Engineer: The target is a RadC-like JAB domain-containing protein from Butyrivibrio, possibly just one domain of it. Its sequence is: MPEEILNETLDEDQKITDEVILTLKPLAFRTISDNDIIDFIHTQCQKVLEIAQQKNDSKEVARAVNLDTFEVLLPVFDEAHKVGIDFLVNQMRGTDYAFLVMHNHPSSSPFSGTDIKAFVDAVYMSILIVLGNNGSIYILEKTRDLLPNEIISARKTLLDWKKNYIDYDTVIRQISAFGIVYSEI

The starting design, a 65-residue minibinder, is: DDDDDDDRRDDAEELLDWWKEDFENFLNSSKNFDEEYFGISREEAIELYEEYFEQLMEALKEHYK

This is the structural model for those sequences.
Amino acid sequence: MPEEILNETLDEDQKITDEVILTLKPLAFRTISDNDIIDFIHTQCQKVLEIAQQKNDSKEVARAVNLDTFEVLLPVFDEAHKVGIDFLVNQMRGTDYAFLVMHNHPSSSPFSGTDIKAFVDAVYMSILIVLGNNGSIYILEKTRDLLPNEIISARKTLLDWKKNYIDYDTVIRQISAFGIVYSEI
Amino acid sequence: DDDDDDDRRDDAEELLDWWKEDFENFLNSSKNFDEEYFGISREEAIELYEEYFEQLMEALKEHYK
Repeated sequence: MPEEILNETLDEDQKITDEVILTLKPLAFRTISDNDIIDFIHTQCQKVLEIAQQKNDSKEVARAVNLDTFEVLLPVFDEAHKVGIDFLVNQMRGTDYAFLVMHNHPSSSPFSGTDIKAFVDAVYMSILIVLGNNGSIYILEKTRDLLPNEIISARKTLLDWKKNYIDYDTVIRQISAFGIVYSEI
Repeated sequence: DDDDDDDRRDDAEELLDWWKEDFENFLNSSKNFDEEYFGISREEAIELYEEYFEQLMEALKEHYK
């Protein structure tokens, strides 16, 4: 008796290939100029894609890197995961740590509203990277801490986007007023 | 000006509601808090979030004053 196979996997064009991992483009940051650190982060991005490919069927995987100690936190998989990033951010109020968070997108789309909201709220998240499963790279960086009124203004920008009053490019332009810089690679 | 005041009040209420939703999501996620890594208890992390939330609410009131 044949078994019915349920298709719970991504489309083939959304799966991470070995070629994407091996040929991941070099990173460039506005706030990091040390090539050894950049090479380390690049390696961690390749590892996130590899973990997503091999252990999560190319679905979302997230990791955080402590930029002061270079500790790499355990991966968070899509079924447990959105809650971990928000929680991590809010737990760091009493420390001087700076974190870099990276995660992949099966759609290879740039930042979601949820991504930018977490970044704005995450006082100690200094860099957020989205890795498209196709090898595209999107980076948000804080060049300084956001002031409380700037966090409010950034959330208002995201609310306007949620209401379809503005587009993604306008969101990126508006948050740049708060010291947030955006890169595509 | 009166129309502007109503729009600002609506925005402030929507932002507040959005943050209340975020706080509930935080409480739900706190089950996964890594106490060993961060050196504080889950309960301490919740207290820190509540303090942050109060600071945001004050900033929200000032912003939409």

Where is the site?

Analyst: Mostly on target helices, around K117, D121, R93 and the stretch from P148 to K163, where positive charges mix with hydrophobic side chains. The binder presents two helices and their connecting loop. Every structure and binding effect here is computed, and no binder has been made or tested.

Engineer: Can Y64L, in the binder's second helix, out-bind the starting design?

Analyst: No, it is predicted to fall far short. Y64 only grazes target I152 and K156, and leucine makes no lasting contact. Binder L15 also loses K156 and A59 loses I152, although E14 gains L159. The tyrosine may support the surrounding interface.

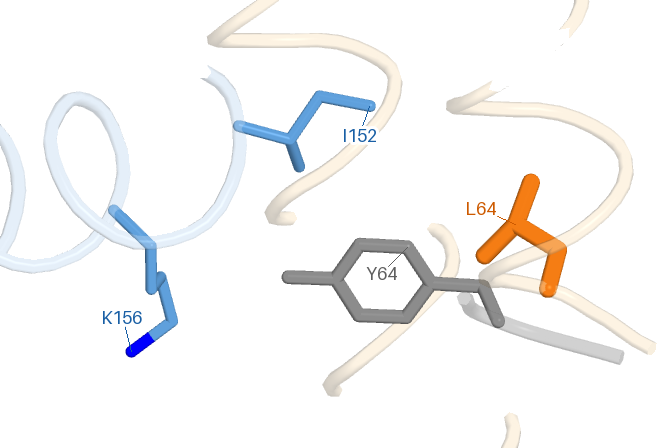
Y64L near target I152 and K156, with the old side chain gray, the new one orange and target residues blue. The close-ups each come from a single predicted structure, whose polar contacts are dashed; the text follows the consensus of the predictions, so the two can differ.

Engineer: What does W18D, in the first helix, do to binding?

Analyst: It sharply weakens predicted binding. The tryptophan lies against target K117, L158 and L159, while the aspartate variant cannot be placed reliably. A small, charged group is probably a poor replacement for a broad ring covering leucines.

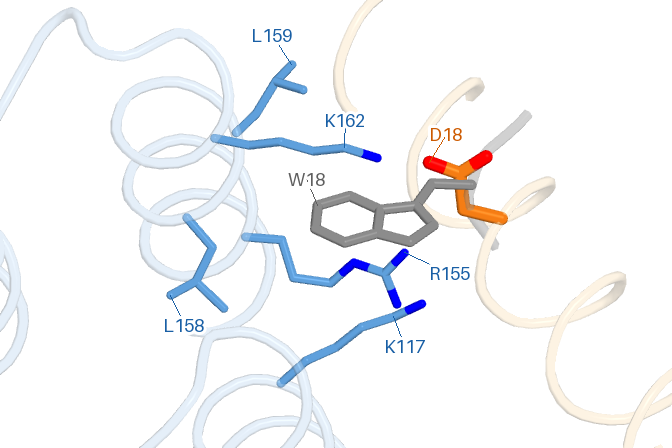
W18D with target K117, L158 and L159.

Engineer: Are D11E, W19Y and S29K together, all in the first helix, harmful or helpful?

Analyst: Helpful, by prediction, and this becomes the best design so far. E11 still touches target K156, though without the aspartate's salt bridge in this model. Y19 keeps the tryptophan's contacts with I152 and R155. K29 reaches target H81, where serine had no steady partner. No substitution can be credited alone.

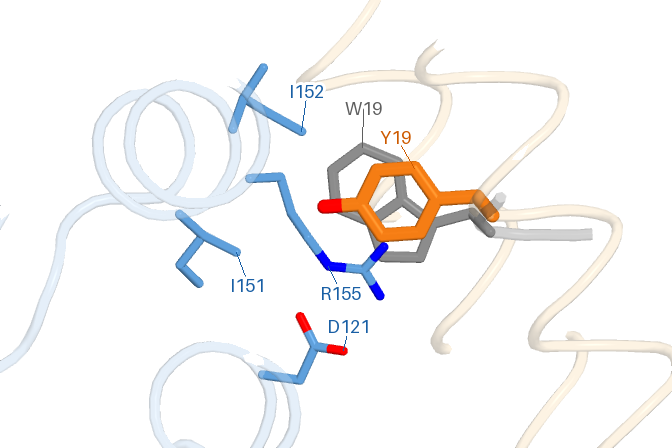
W19Y with target I152 and R155.

Engineer: Is the D22N variant, changed in the first helix, a stronger binder?

Analyst: No, it is predicted to be much weaker. D22 forms salt bridges with target K117 and R155, and with asparagine the binding position becomes uncertain. The two side chains are similar in size, so the negative charge appears to matter, despite the like charge of target D121 nearby.

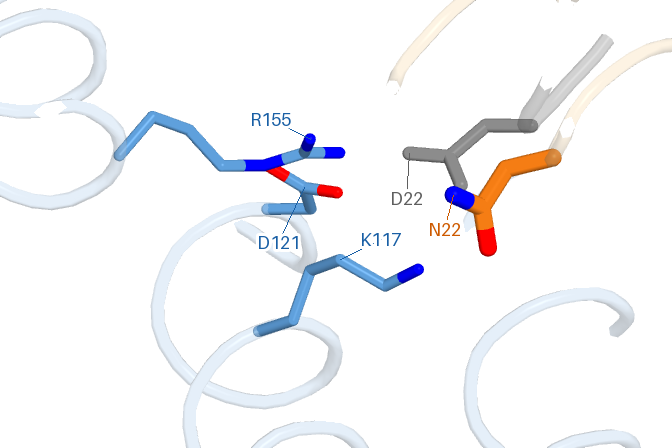
D22N overlaid on the earlier pose, with target K117, D121 and R155.

Engineer: Does Y64D make this a weaker binder?

Analyst: Yes, far weaker in the prediction. The tyrosine's light touch on target I152 and K156 gives way to a complex with no dependable arrangement. Both leucine and aspartate fare badly here, suggesting that the ring matters more than its sparse contacts reveal.

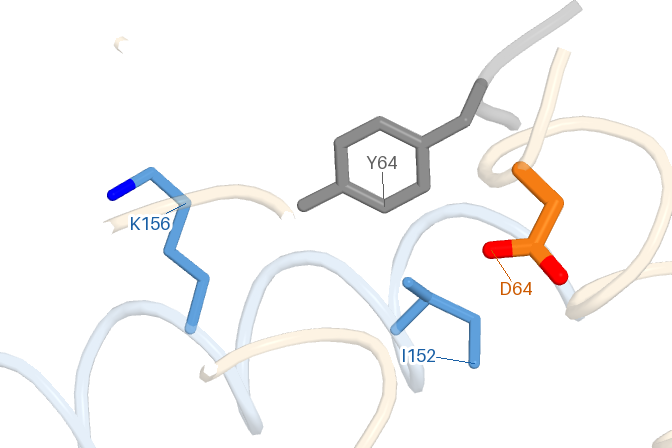
Y64D with target I152 and K156.

Engineer: Can F33Y, in the loop, out-bind the best design so far?

Analyst: Yes, the prediction says it can, and it is carried forward. The binder shifts, and the ring trades target V89 for F87. Binder E14 gains L159, W18 gains R155, and Y37 hydrogen-bonds to the backbone of target P75. The benefit may come from this resettling, since the added hydroxyl has no evident partner.

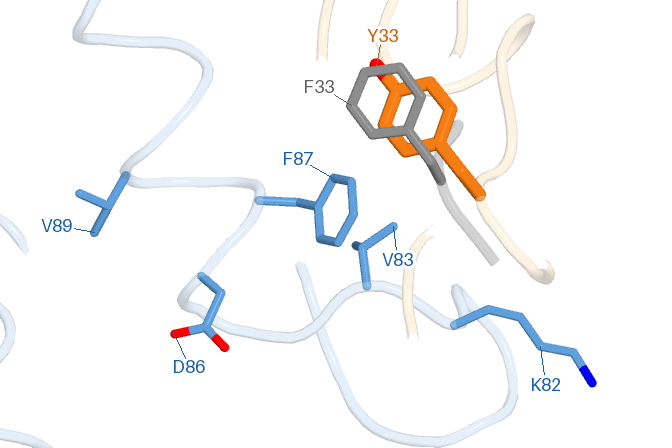
F33Y with target F87 and V89.

Engineer: What does W18D do to binding in this updated design?

Analyst: It again greatly weakens computed binding. W18 now nestles among target M1, K117, R155, L158, L159 and K162, and aspartate leaves the docking unresolved. The nearby positive charges apparently cannot compensate for losing the ring.

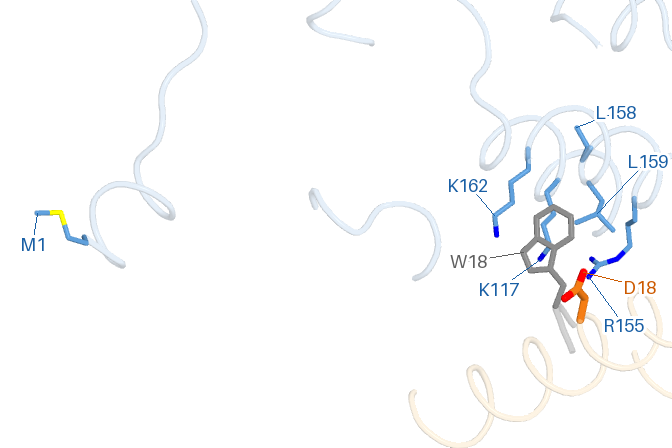
W18D with target M1, K117, R155, L158, L159 and K162.

Engineer: Is combining E14Q, Y19L and D22S in the first helix harmful or helpful?

Analyst: Very harmful, as modelled, with no trustworthy placement for the variant. It removes the charges that pair E14 with target K163 and D22 with K117 and R155, plus the ring against I152 and R155. Given D22N, losing the charge at 22 could suffice, but the effects are not separated.

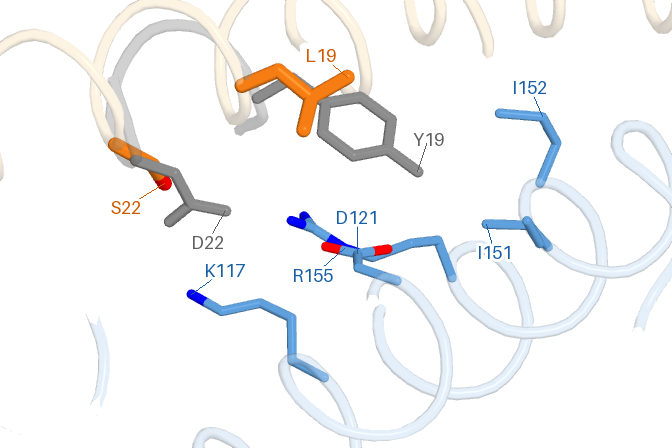
D22S and Y19L overlaid on the earlier pose, with target K117, I152 and R155.

Engineer: Is the Y52H variant, changed in the second helix, a stronger binder?

Analyst: Yes, it is predicted to be stronger, and it becomes the best design so far. Both rings rest against target R93 and D121, but tyrosine hydrogen-bonds to D121 and histidine to R93. The smaller ring, which can accept a hydrogen bond from arginine, may fit this polar spot better.

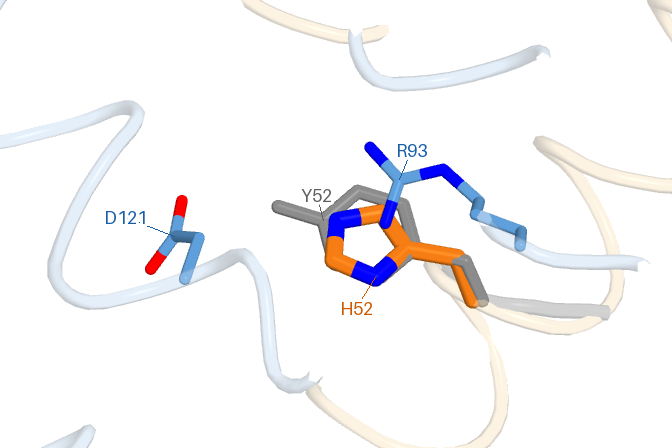
Y52H with target R93 and D121.

Engineer: Do E14L and L15Y in the first helix, with Y49M in the second, make a weaker binder?

Analyst: Yes, much weaker by prediction, and its position on the target is unclear. E14's salt bridge to target K163 is removed, a bulkier ring replaces L15 against R155, K156 and L159, and the tyrosine touching N90 is gone. Any of these could contribute.

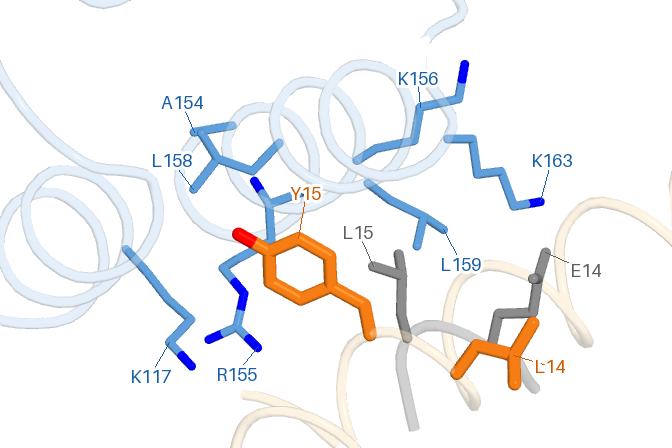
L15Y and E14L overlaid on the earlier pose, with target R155, K156, L159 and K163.

Engineer: Can W18Y out-bind the best design so far?

Analyst: No, its predicted binding falls well short, and no reliable complex emerges. Tyrosine is aromatic, but its single ring probably cannot span target L158, L159 and the surrounding lysines as tryptophan does.

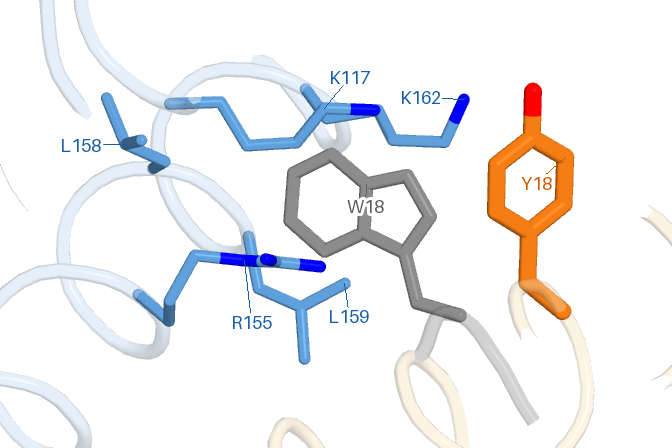
W18Y overlaid on the earlier pose, with target K117, L158, L159 and K162.

Engineer: What does K29R do to binding?

Analyst: Nothing notable; predicted binding holds steady, so lysine stays. K29 now touches target V83 and forms a salt bridge with D86, and arginine keeps only the bridge. Binder Y19 gains a hydrogen bond to D121 and F26 reaches D86, while F38 loses F87 and its backbone hydrogen bond to Q91. Either positive side chain seems adequate.

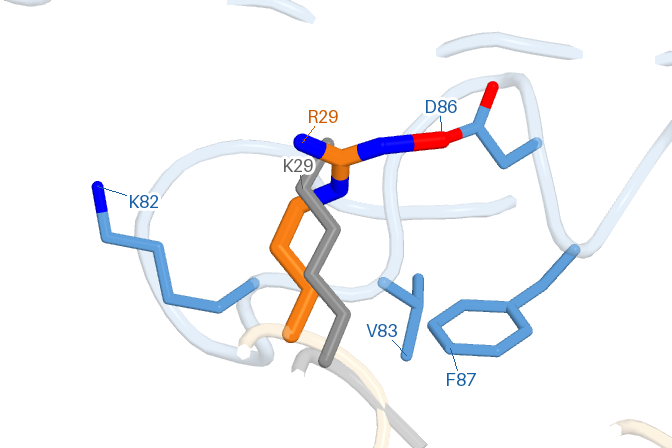
K29R with target V83 and D86.

Engineer: Is L60F, in the second helix, harmful or helpful?

Analyst: Strongly harmful in the prediction. Both side chains meet target I152, but binder W18 loses R155, S30 loses F87, and F38 loses its hydrogen bond to Q91. The larger ring may disturb how the binder sits, with effects far from the substitution.

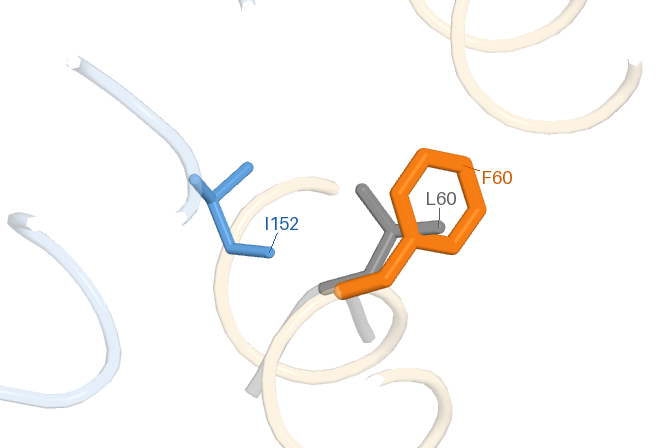
L60F with target I152.

Engineer: Is a variant with Y19Q, S30V and H52Y a stronger binder?

Analyst: No, it is expected to be far weaker. Glutamine only brushes target I152 and R155, and valine loses the serine's contact with F87. Y52 gives up R93 for M92 and the backbone of D121. The binder shifts, gaining contacts with I85 and V89 but loosening around K117 and K162 and bringing its E11 near the like charge of target D160. Reversing Y52H plausibly contributes, but the blame cannot be divided.

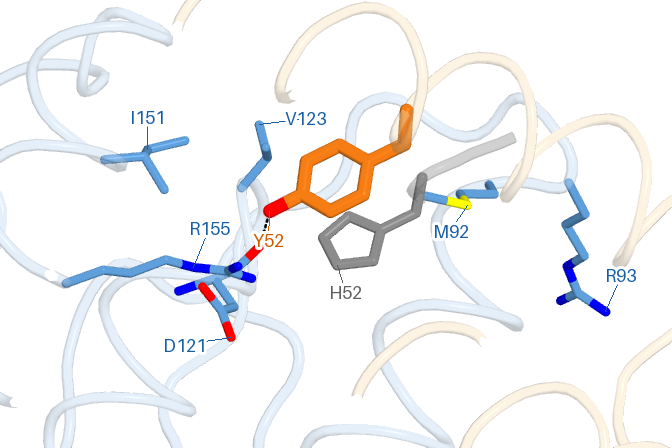
H52Y with target M92, R93 and D121.

Engineer: Does Y19F make this a weaker binder?

Analyst: No, computed binding is about unchanged, and tyrosine stays. Phenylalanine lies against the same target residues, I152 and R155, so the hydroxyl appears dispensable.

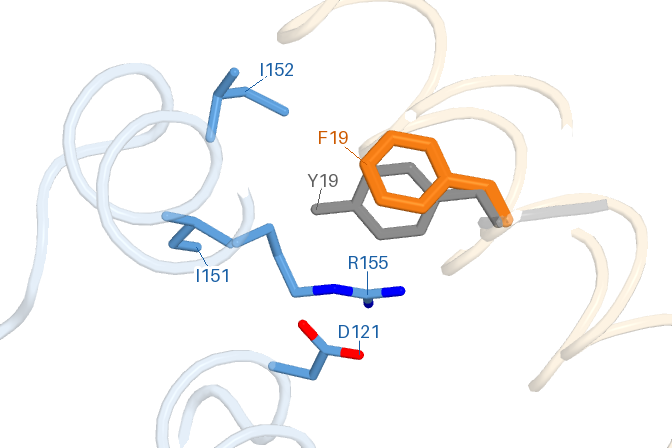
Y19F with target I152 and R155.

Engineer: Can a variant with E14M, Y37L and L48W out-bind the best design so far?

Analyst: No, it is predicted to fall far behind, with no convincing docked structure. It removes the charge facing target K163 and the loop tyrosine that touches L74 and P75 and hydrogen-bonds to the P75 backbone. It also adds bulk where L48 skims N90, R93 and G94. Which change matters most is unknown.

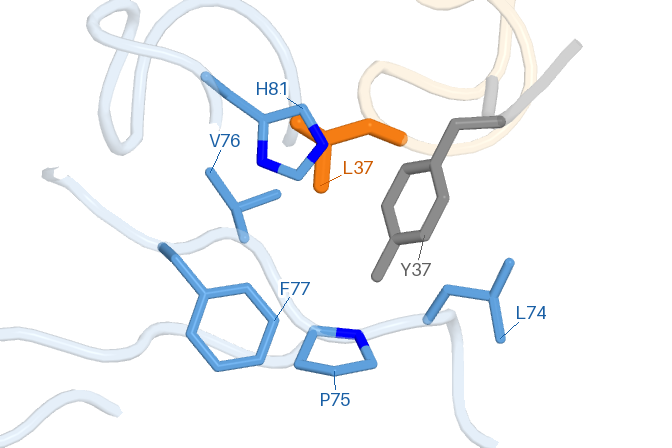
Y37L overlaid on the earlier pose, with target L74 and P75.

Engineer: What does W18I do to binding?

Analyst: It weakens predicted binding severely, leaving the binder's placement in doubt. Isoleucine is hydrophobic, but probably too compact to cover target L158 and L159 while reaching K117, R155 and K162.

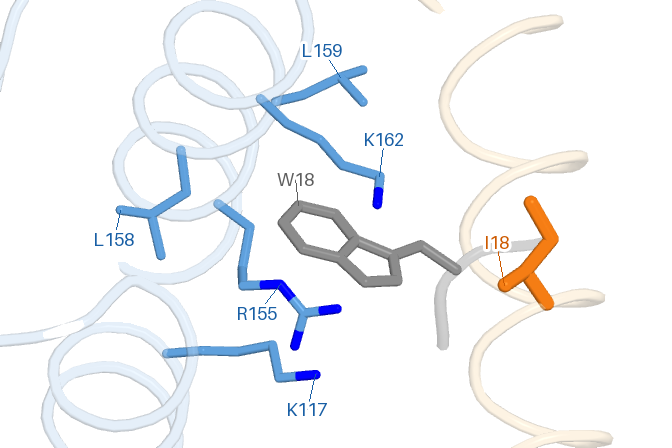
W18I overlaid on the earlier pose, with target K117, R155, L158, L159 and K162.

Engineer: Which design is best overall?

Analyst: The one carrying D11E, W19Y, S29K, F33Y and Y52H. It is predicted to bind far better than the start, with a confidently modelled interface. Its sequence is: DDDDDDDRRDEAEELLDWYKEDFENFLNKSKNYDEEYFGISREEAIELYEEHFEQLMEALKEHYK

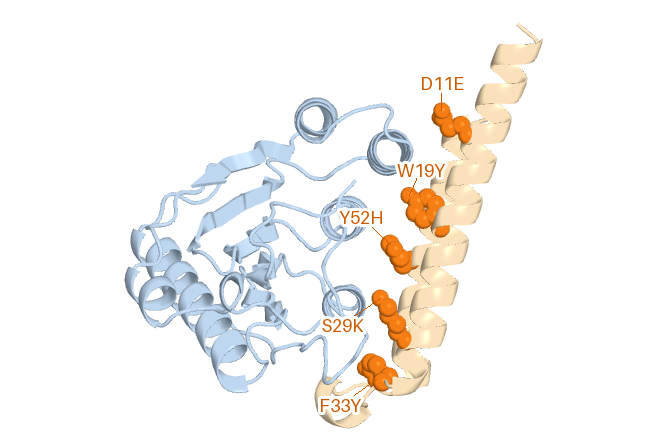
The final complex, with the target pale blue, the binder pale orange and side chains that differ from the start as orange spheres.

Engineer: So what does this target want from a binder?

Analyst: The predictions favor tryptophan at binder position 18, over target L158 and L159, and a negative charge at 22, between K117 and R155. They favor tyrosine at 33 against F87 and histidine at 52 beside R93. Tyrosine or phenylalanine serves at 19, and lysine or arginine at 29, opposite D86. Near I152, they prefer leucine at 60 and tyrosine at 64.

Binder E11 and E14 pair with target K156 and K163, L15 meets L159, and Y37 holds P75, but these positions change only in combinations, so their individual worth is less certain. The predictions argue against shrinking W18, neutralizing D22, enlarging L60 to phenylalanine, or replacing Y64 with leucine or aspartate.